Client: What is the target, and where does the nanobody sit?

Consultant: It is a DUF1364 domain-containing protein from Pseudomonadota. The site spans a loop near its N-terminus and a helix near its C-terminus. All structures and binding changes here are computed, and none is confirmed by measurement.

Client: The target sequence is MTDLRKLARGQPCQLRLPGICNHDNETTVLAHVKAGWCGSSKPPDICGIWMCSNCHDVFDGRRYSEYSRTELDAEALRALTQQLVWYVRHGVVRW

The starting nanobody, numbered sequentially along its chain, is QVQLQESGGGLVQAGGSLRLSCAASGSISILDWMGWYRQAPGKEREQVAGITSSGRIGYADSVKGRFTISRDNDTVYLQMNSLKPEDTAVYYCAADTFSPFGPLLFKTYWGQGTQVTVSS

Here is the predicted structure of the unmutated complex.
Amino acid sequence: MTDLRKLARGQPCQLRLPGICNHDNETTVLAHVKAGWCGSSKPPDICGIWMCSNCHDVFDGRRYSEYSRTELDAEALRALTQQLVWYVRHGVVRW
Amino acid sequence: QVQLQESGGGLVQAGGSLRLSCAASGSISILDWMGWYRQAPGKEREQVAGITSSGRIGYADSVKGRFTISRDNDTVYLQMNSLKPEDTAVYYCAADTFSPFGPLLFKTYWGQGTQVTVSS
Repeated sequence: MTDLRKLARGQPCQLRLPGICNHDNETTVLAHVKAGWCGSSKPPDICGIWMCSNCHDVFDGRRYSEYSRTELDAEALRALTQQLVWYVRHGVVRW
Repeated sequence: QVQLQESGGGLVQAGGSLRLSCAASGSISILDWMGWYRQAPGKEREQVAGITSSGRIGYADSVKGRFTISRDNDTVYLQMNSLKPEDTAVYYCAADTFSPFGPLLFKTYWGQGTQVTVSS
């Protein structure tokens, strides 16, 4: 069973918000995306995005930015789709 | 492989202006994000401004209203107006390429840096 949280270590930030992203792979964590999720208090790890610390703080609302929730969710959608393709190509997820 | 070449740094008095340029060359078909970082002695590197291939732009709070990023294909510019001594730093151009087959999903390329010094 692949540990998706450990896999996120050292990965480049997938959100890469202009003006925000630090491009510091050492800060990357698996950040869970709650858009469209309503069952548990936390979505499964497959619904996570590799985010640097700066982008994660903005995405979770801990840091102010001019990005709207709609804009942040659109970037999260892009990041999730790119990350899923990567997971399949590297044998992390079978399709 | 992408190479980034910066130009336009230098010494300027407070209140002055400088225009930085960064040209990307090499395998350039998948440059998604381009932008500028800066690092002053004893401080962490921070993103100053970024622009995506779709034209989405963002700035660090410390430079909003004074700096303008623009992009012409694989060249990115930073117009720096109303410069302050606090803006003194080495400025680095950066660009991301989409690399879905590599161990990392994006590969980031960095320029060598150009010194900007703002005297009072």

Does the first step, F101L with F106I, compromise binding?

Consultant: Yes, severely, the predictions say. In CDR3, L101 loses phenylalanine's contact with target R89, while I106 keeps target R16 but loses P12 and Q14. Binder G102 also loses its backbone hydrogen bonds to target W86 and H90, suggesting the loop shifts. The starting design remains the parent sequence.

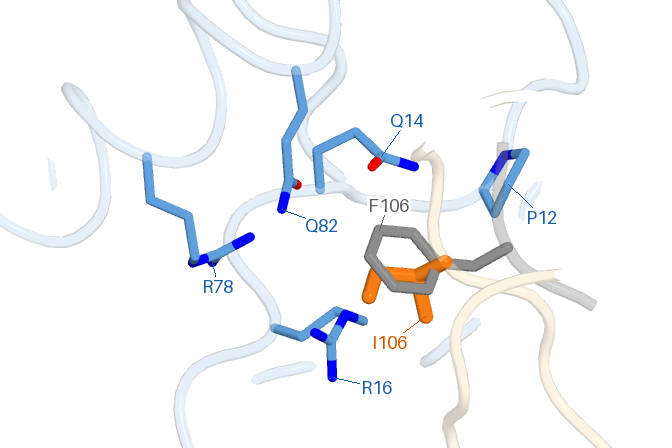
F106I near target P12, Q14 and R16, with the old side chain gray, the new one orange and target residues blue. Here and below, any dashes link polar atoms that lie close in one sampled model; the text counts only contacts that most of the models share.

Client: Characterise the binding outcome of D32K with F106E.

Consultant: Predicted binding is greatly impaired, with no reliable placement of the nanobody. D32, in CDR1, forms a salt bridge with target R16, which lysine would probably repel. Glutamate also puts a charge where F106 lies against the target loop.

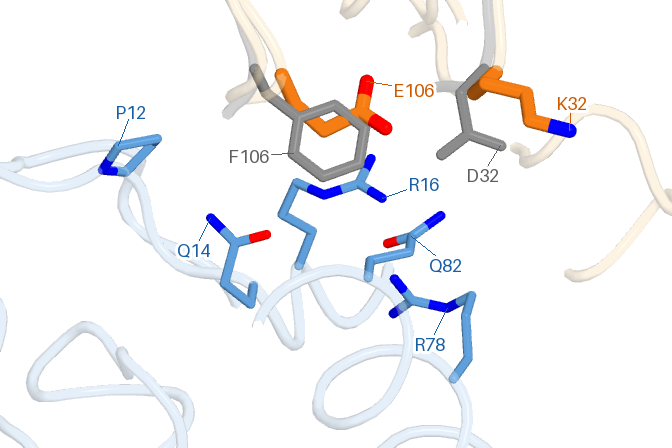
F106E and D32K overlaid on the parent's pose, with target P12, Q14 and R16.

Client: Is complex formation favoured or disfavoured by D32S with F106E?

Consultant: Strongly disfavoured in the model, again without a dependable pose. Serine avoids the repulsion but cannot form the salt bridge to target R16. F106E is in both variants, so it could also be responsible.

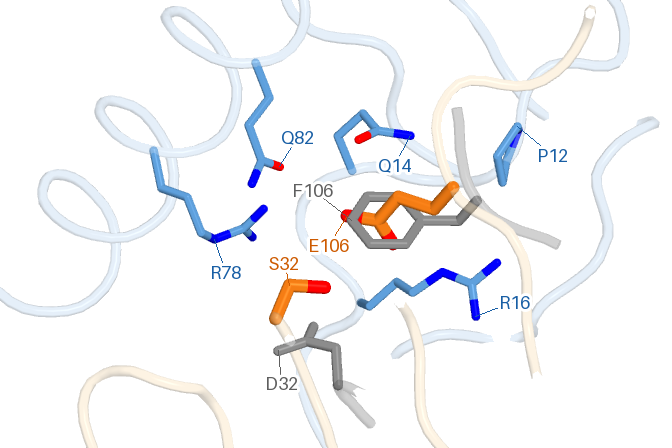
F106E and D32S, with target P12, Q14 and R16.

Client: Is binding lower or higher after Y59T with P103W?

Consultant: Predicted to be much lower, with the placement uncertain. Binder Y59 only grazes target P18 and G19, and binder P103 grazes target Q11, W86 and H90. Such light contacts explain little, though proline may help shape CDR3.

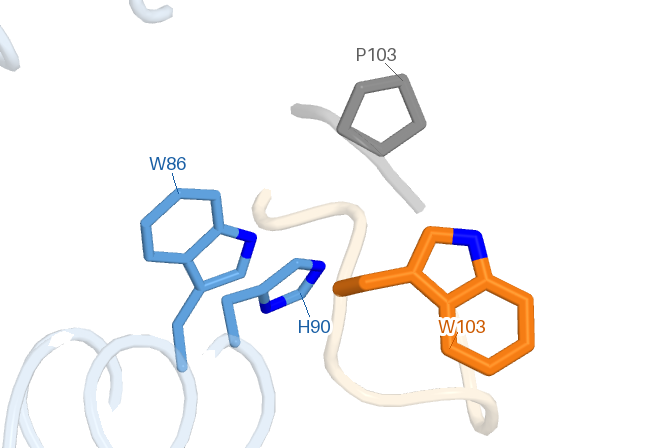
P103W overlaid on the parent's pose, with target W86 and H90.

Client: Rank D32M with P100Q against the parent sequence.

Consultant: The parent is expected to bind far more strongly, and the variant finds no settled position. Methionine removes the charge that pairs with target R16. Glutamine replaces a proline that brushes target W86, R89 and H90, and may loosen CDR3.

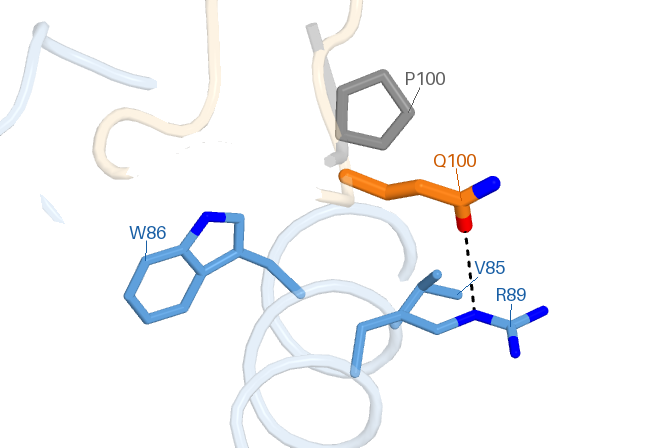
P100Q, with target V85, W86 and R89.

Client: How do W33A and G58V affect the thermodynamic favourability of binding?

Consultant: The computed favourability drops sharply, and no clear pose emerges. Alanine removes the CDR1 ring that rests on target H23. G58, in CDR2, lies close to target P18, G19 and Y67, where a branched side chain may not fit.

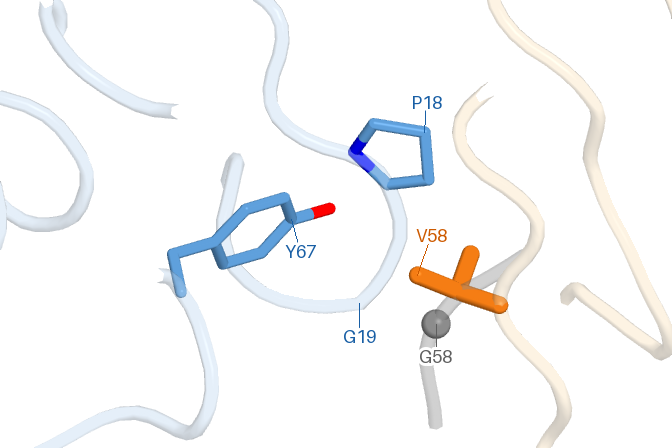
G58V, with target P18, G19 and Y67.

Client: Do G58L and L105V compromise binding?

Consultant: Yes, heavily in the prediction, leaving the docking uncertain. Binder L105 nestles among target Q14, W50, Q82, Q83 and W86, and the shorter valine probably underfills that pocket. Leucine also adds bulk at binder position 58.

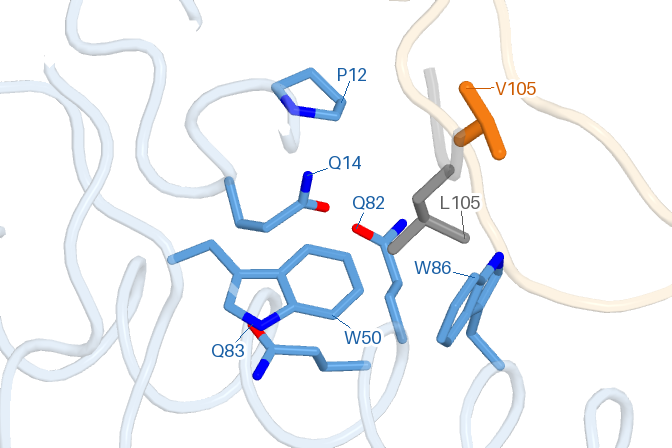
L105V overlaid on the parent's pose, with target Q14, W50, Q82, Q83 and W86.

Client: What is the binding outcome of G102S with T108S?

Consultant: Much weaker predicted binding, with no trustworthy pose. The backbone of binder G102 hydrogen-bonds to target W86 and H90, perhaps through a turn that needs glycine. T108S removes a methyl group from a residue touching target H23.

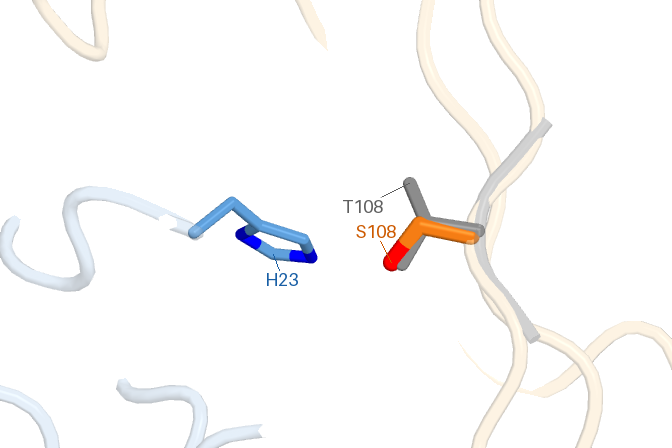
T108S overlaid on the parent's pose, with target H23.

Client: Do G102A and L105A favour complex formation?

Consultant: No, the model strongly disfavours it and cannot place the nanobody reliably. Alanine at 105 would largely empty the pocket beside target W50 and W86, and even a methyl at 102 may disturb the backbone hydrogen bonds.

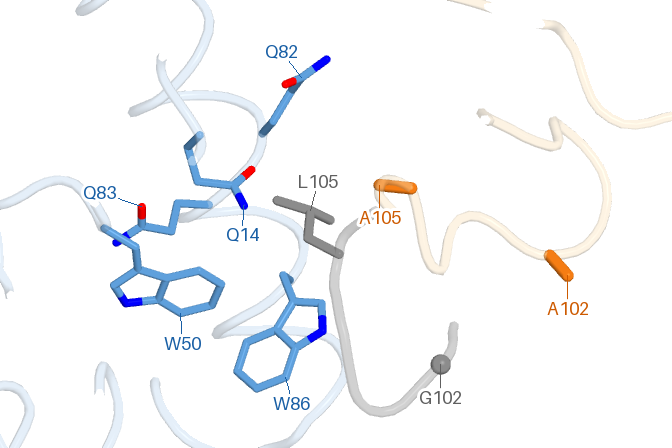
L105A and G102A overlaid on the parent's pose, with target Q14, W50, Q82, Q83 and W86.

Client: Is binding lower or higher with G102L and F106Q?

Consultant: Far lower by prediction, with the pose unresolved. Leucine may crowd the approach to target W86 and H90, while glutamine replaces the ring against target P12, Q14 and R16. Neither effect is isolated.

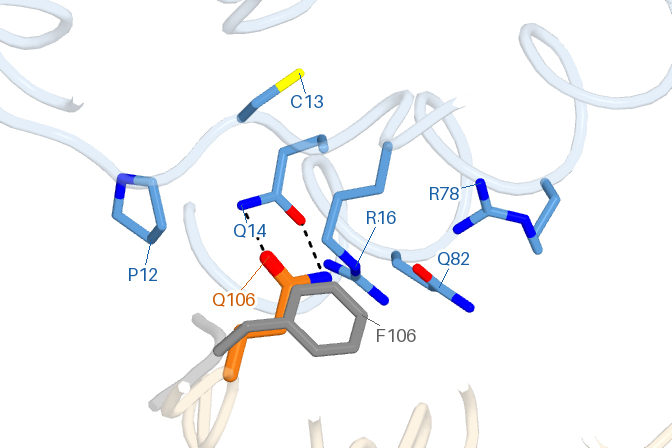
F106Q, with target P12, Q14 and R16.

Client: Which binds more strongly, the parent or Y59L with D96R?

Consultant: The parent, by a wide computed margin, and the variant has no convincing pose. D96, in CDR3, forms a salt bridge with target R16 and a hydrogen bond with H23. Arginine would set like charges together, a likelier cause than losing binder Y59's light contacts.

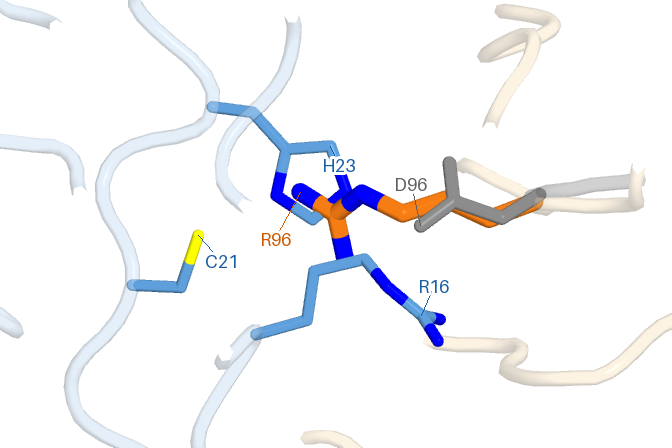
D96R overlaid on the parent's pose, with target R16, C21 and H23.

Client: What do G50S and F98L do to the favourability of binding?

Consultant: It falls steeply in the model, with no firm placement. Serine adds a side chain in CDR2 near target P18 and G19, and leucine replaces the CDR3 ring lying on target Q82. Either could matter. The parent is still the starting design.

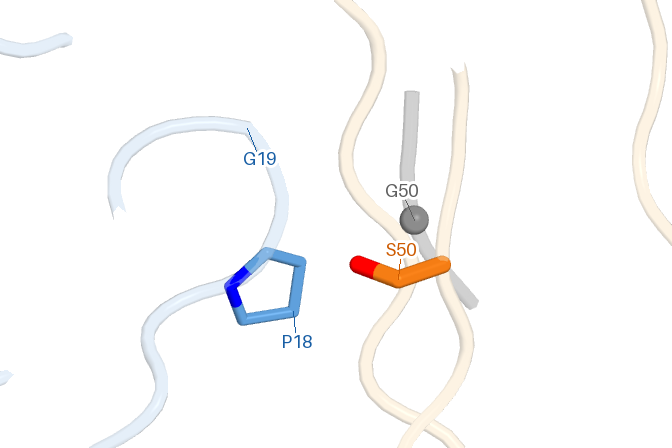
G50S, with target P18 and G19.

Client: Do L31I and P100Y compromise binding?

Consultant: No, they are a predicted improvement. Where proline only brushed the target helix, Y100 lies against its Q82, V85, W86 and R89. Binder W33 also gains a hydrogen bond to the backbone of target R16. Binder position 31 makes no lasting contact before or after, so the broad tyrosine ring is the likelier contributor, though it is not tested alone. Both mutations enter the parent sequence.

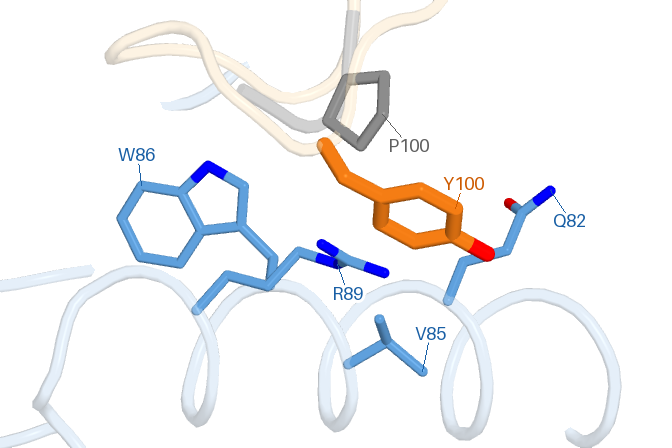
P100Y, with target Q82, V85, W86 and R89.

Client: Characterise the outcome of G58M with F101W.

Consultant: Modelled binding is badly impaired, and the pose is uncertain. In the new parent, F101 rests on target R89 and its backbone hydrogen-bonds to H90. Tryptophan may be too large there, or methionine may crowd target P18, G19 and Y67.

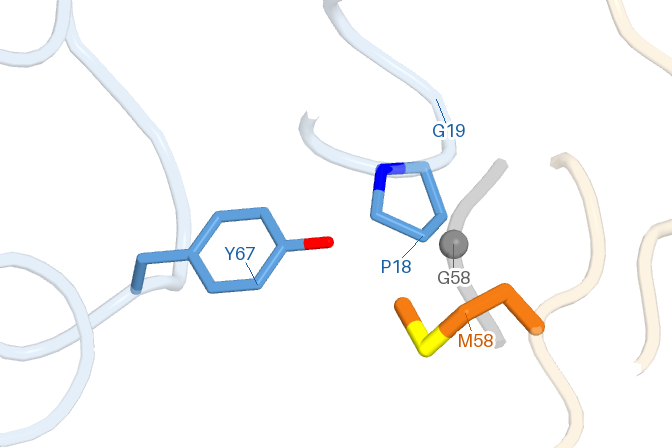
G58M, with target P18, G19 and Y67.

Client: Is complex formation favoured by D32F with G58L?

Consultant: It is predicted to be strongly disfavoured, without a reliable arrangement. Phenylalanine cannot replace the salt bridge to target R16, and leucine again puts bulk near target P18 and G19.

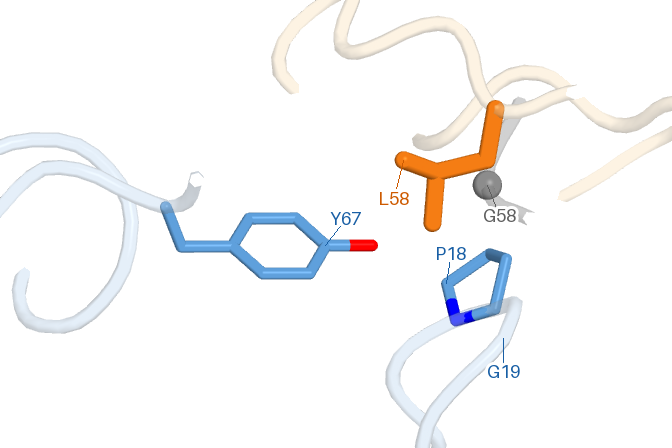
G58L, with target P18, G19 and Y67.

Client: Is binding lower or higher after F101D with F106G?

Consultant: Higher, in the prediction. D101 trades packing on target R89 and a backbone hydrogen bond to H90 for a salt bridge with R89. G106 gives up the ring's contacts and merely skims target P12. Meanwhile, binder P103 gains a backbone hydrogen bond to target Q11, binder D96 packs against target R16, and binder R56 against target E71.

The charge pair may help, and glycine may let CDR3 settle closer, but their shares cannot be separated. The ring at 106 is dispensable in this setting, so its loss alone may not explain the earlier setbacks. Both mutations join the parent sequence.

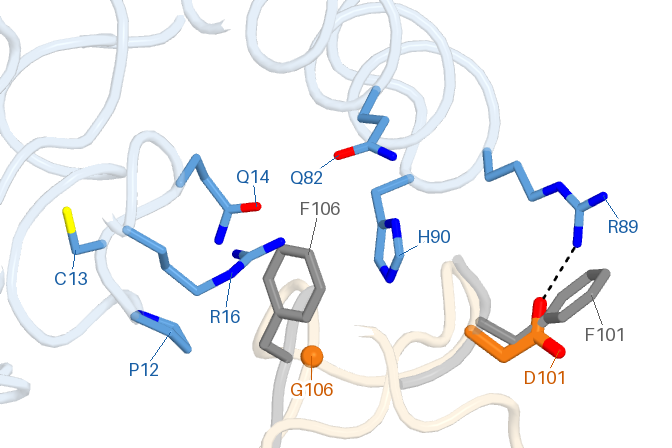
F106G and F101D, with target P12, Q14, R16, R89 and H90.

Client: Rank D32S with G50S against this parent.

Consultant: The parent is expected to bind much more strongly. S50 gains packing on target P18 and a hydrogen bond to the G19 backbone, but S32 loses the salt bridge and hardly reaches target R16. Binder W33 also loses its hold on R16, and binder D96 its packing on target H23. Those losses seem to outweigh the gains.

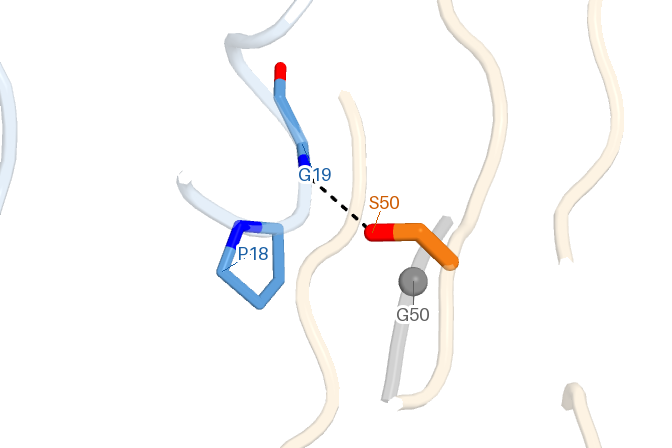
G50S, with target P18 and G19.

Client: How is the favourability of binding affected by G58V with Y100F?

Consultant: It goes far down in the computation, with no dependable pose. Phenylalanine keeps the ring that meets target Q82, V85, W86 and R89, dropping only the hydroxyl. Crowding by binder V58 seems likelier, since every variant replacing G58 fares poorly, but a role for the hydroxyl remains possible.

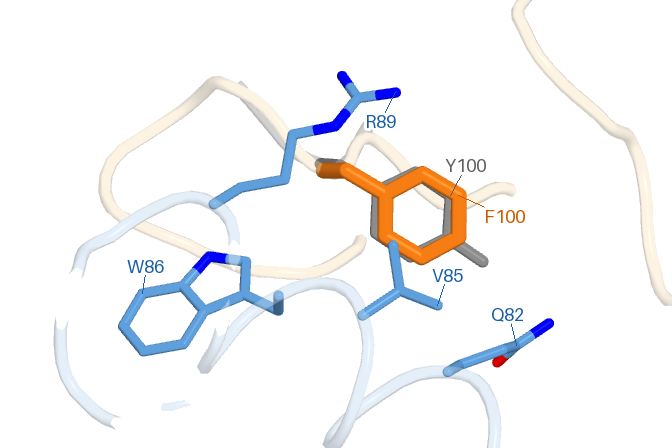
Y100F, with target Q82, V85, W86 and R89.

Client: Which design is best overall?

Consultant: The one carrying L31I, P100Y, F101D and F106G. It is predicted to bind far better than the start, with a confidently modelled interface.

Its sequence is QVQLQESGGGLVQAGGSLRLSCAASGSISIIDWMGWYRQAPGKEREQVAGITSSGRIGYADSVKGRFTISRDNDTVYLQMNSLKPEDTAVYYCAADTFSYDGPLLGKTYWGQGTQVTVSS

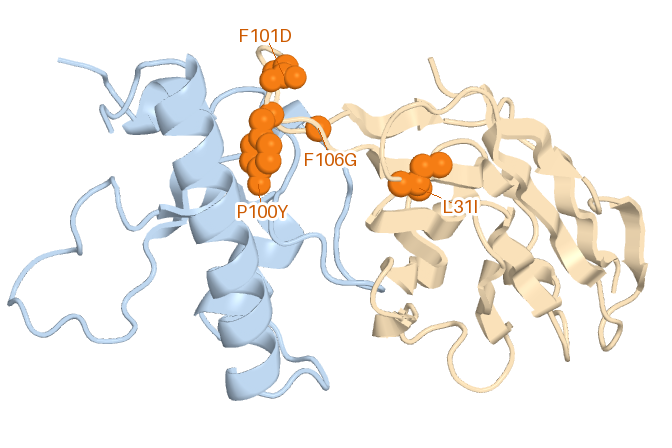
The final complex, with the target pale blue, the binder pale orange and the changed side chains as orange spheres.

Client: What does this target want from a binder?

Consultant: The predictions favour complementary charges: binder D32 and D96 at target R16, and binder D101 at target R89. On the target helix, they favour aromatic rings at binder 98 and 100, glycine at 102, and leucine at 105 filling the pocket beside target W50 and W86. Binder W33 and T108 meet target H23.

Other contacts are retained but untested. Binder Y37 and Q47 hydrogen-bond to the target loop's backbone, R56 pairs with target E71 and E75, and K64 with target E66.

The predictions argue against removing or reversing the acids facing R16, shortening L105, or adding side chains at binder 50, 58 and 102. At binder 106, they favour glycine alongside D101. Every step pairs mutations, so each single-position preference remains an inference.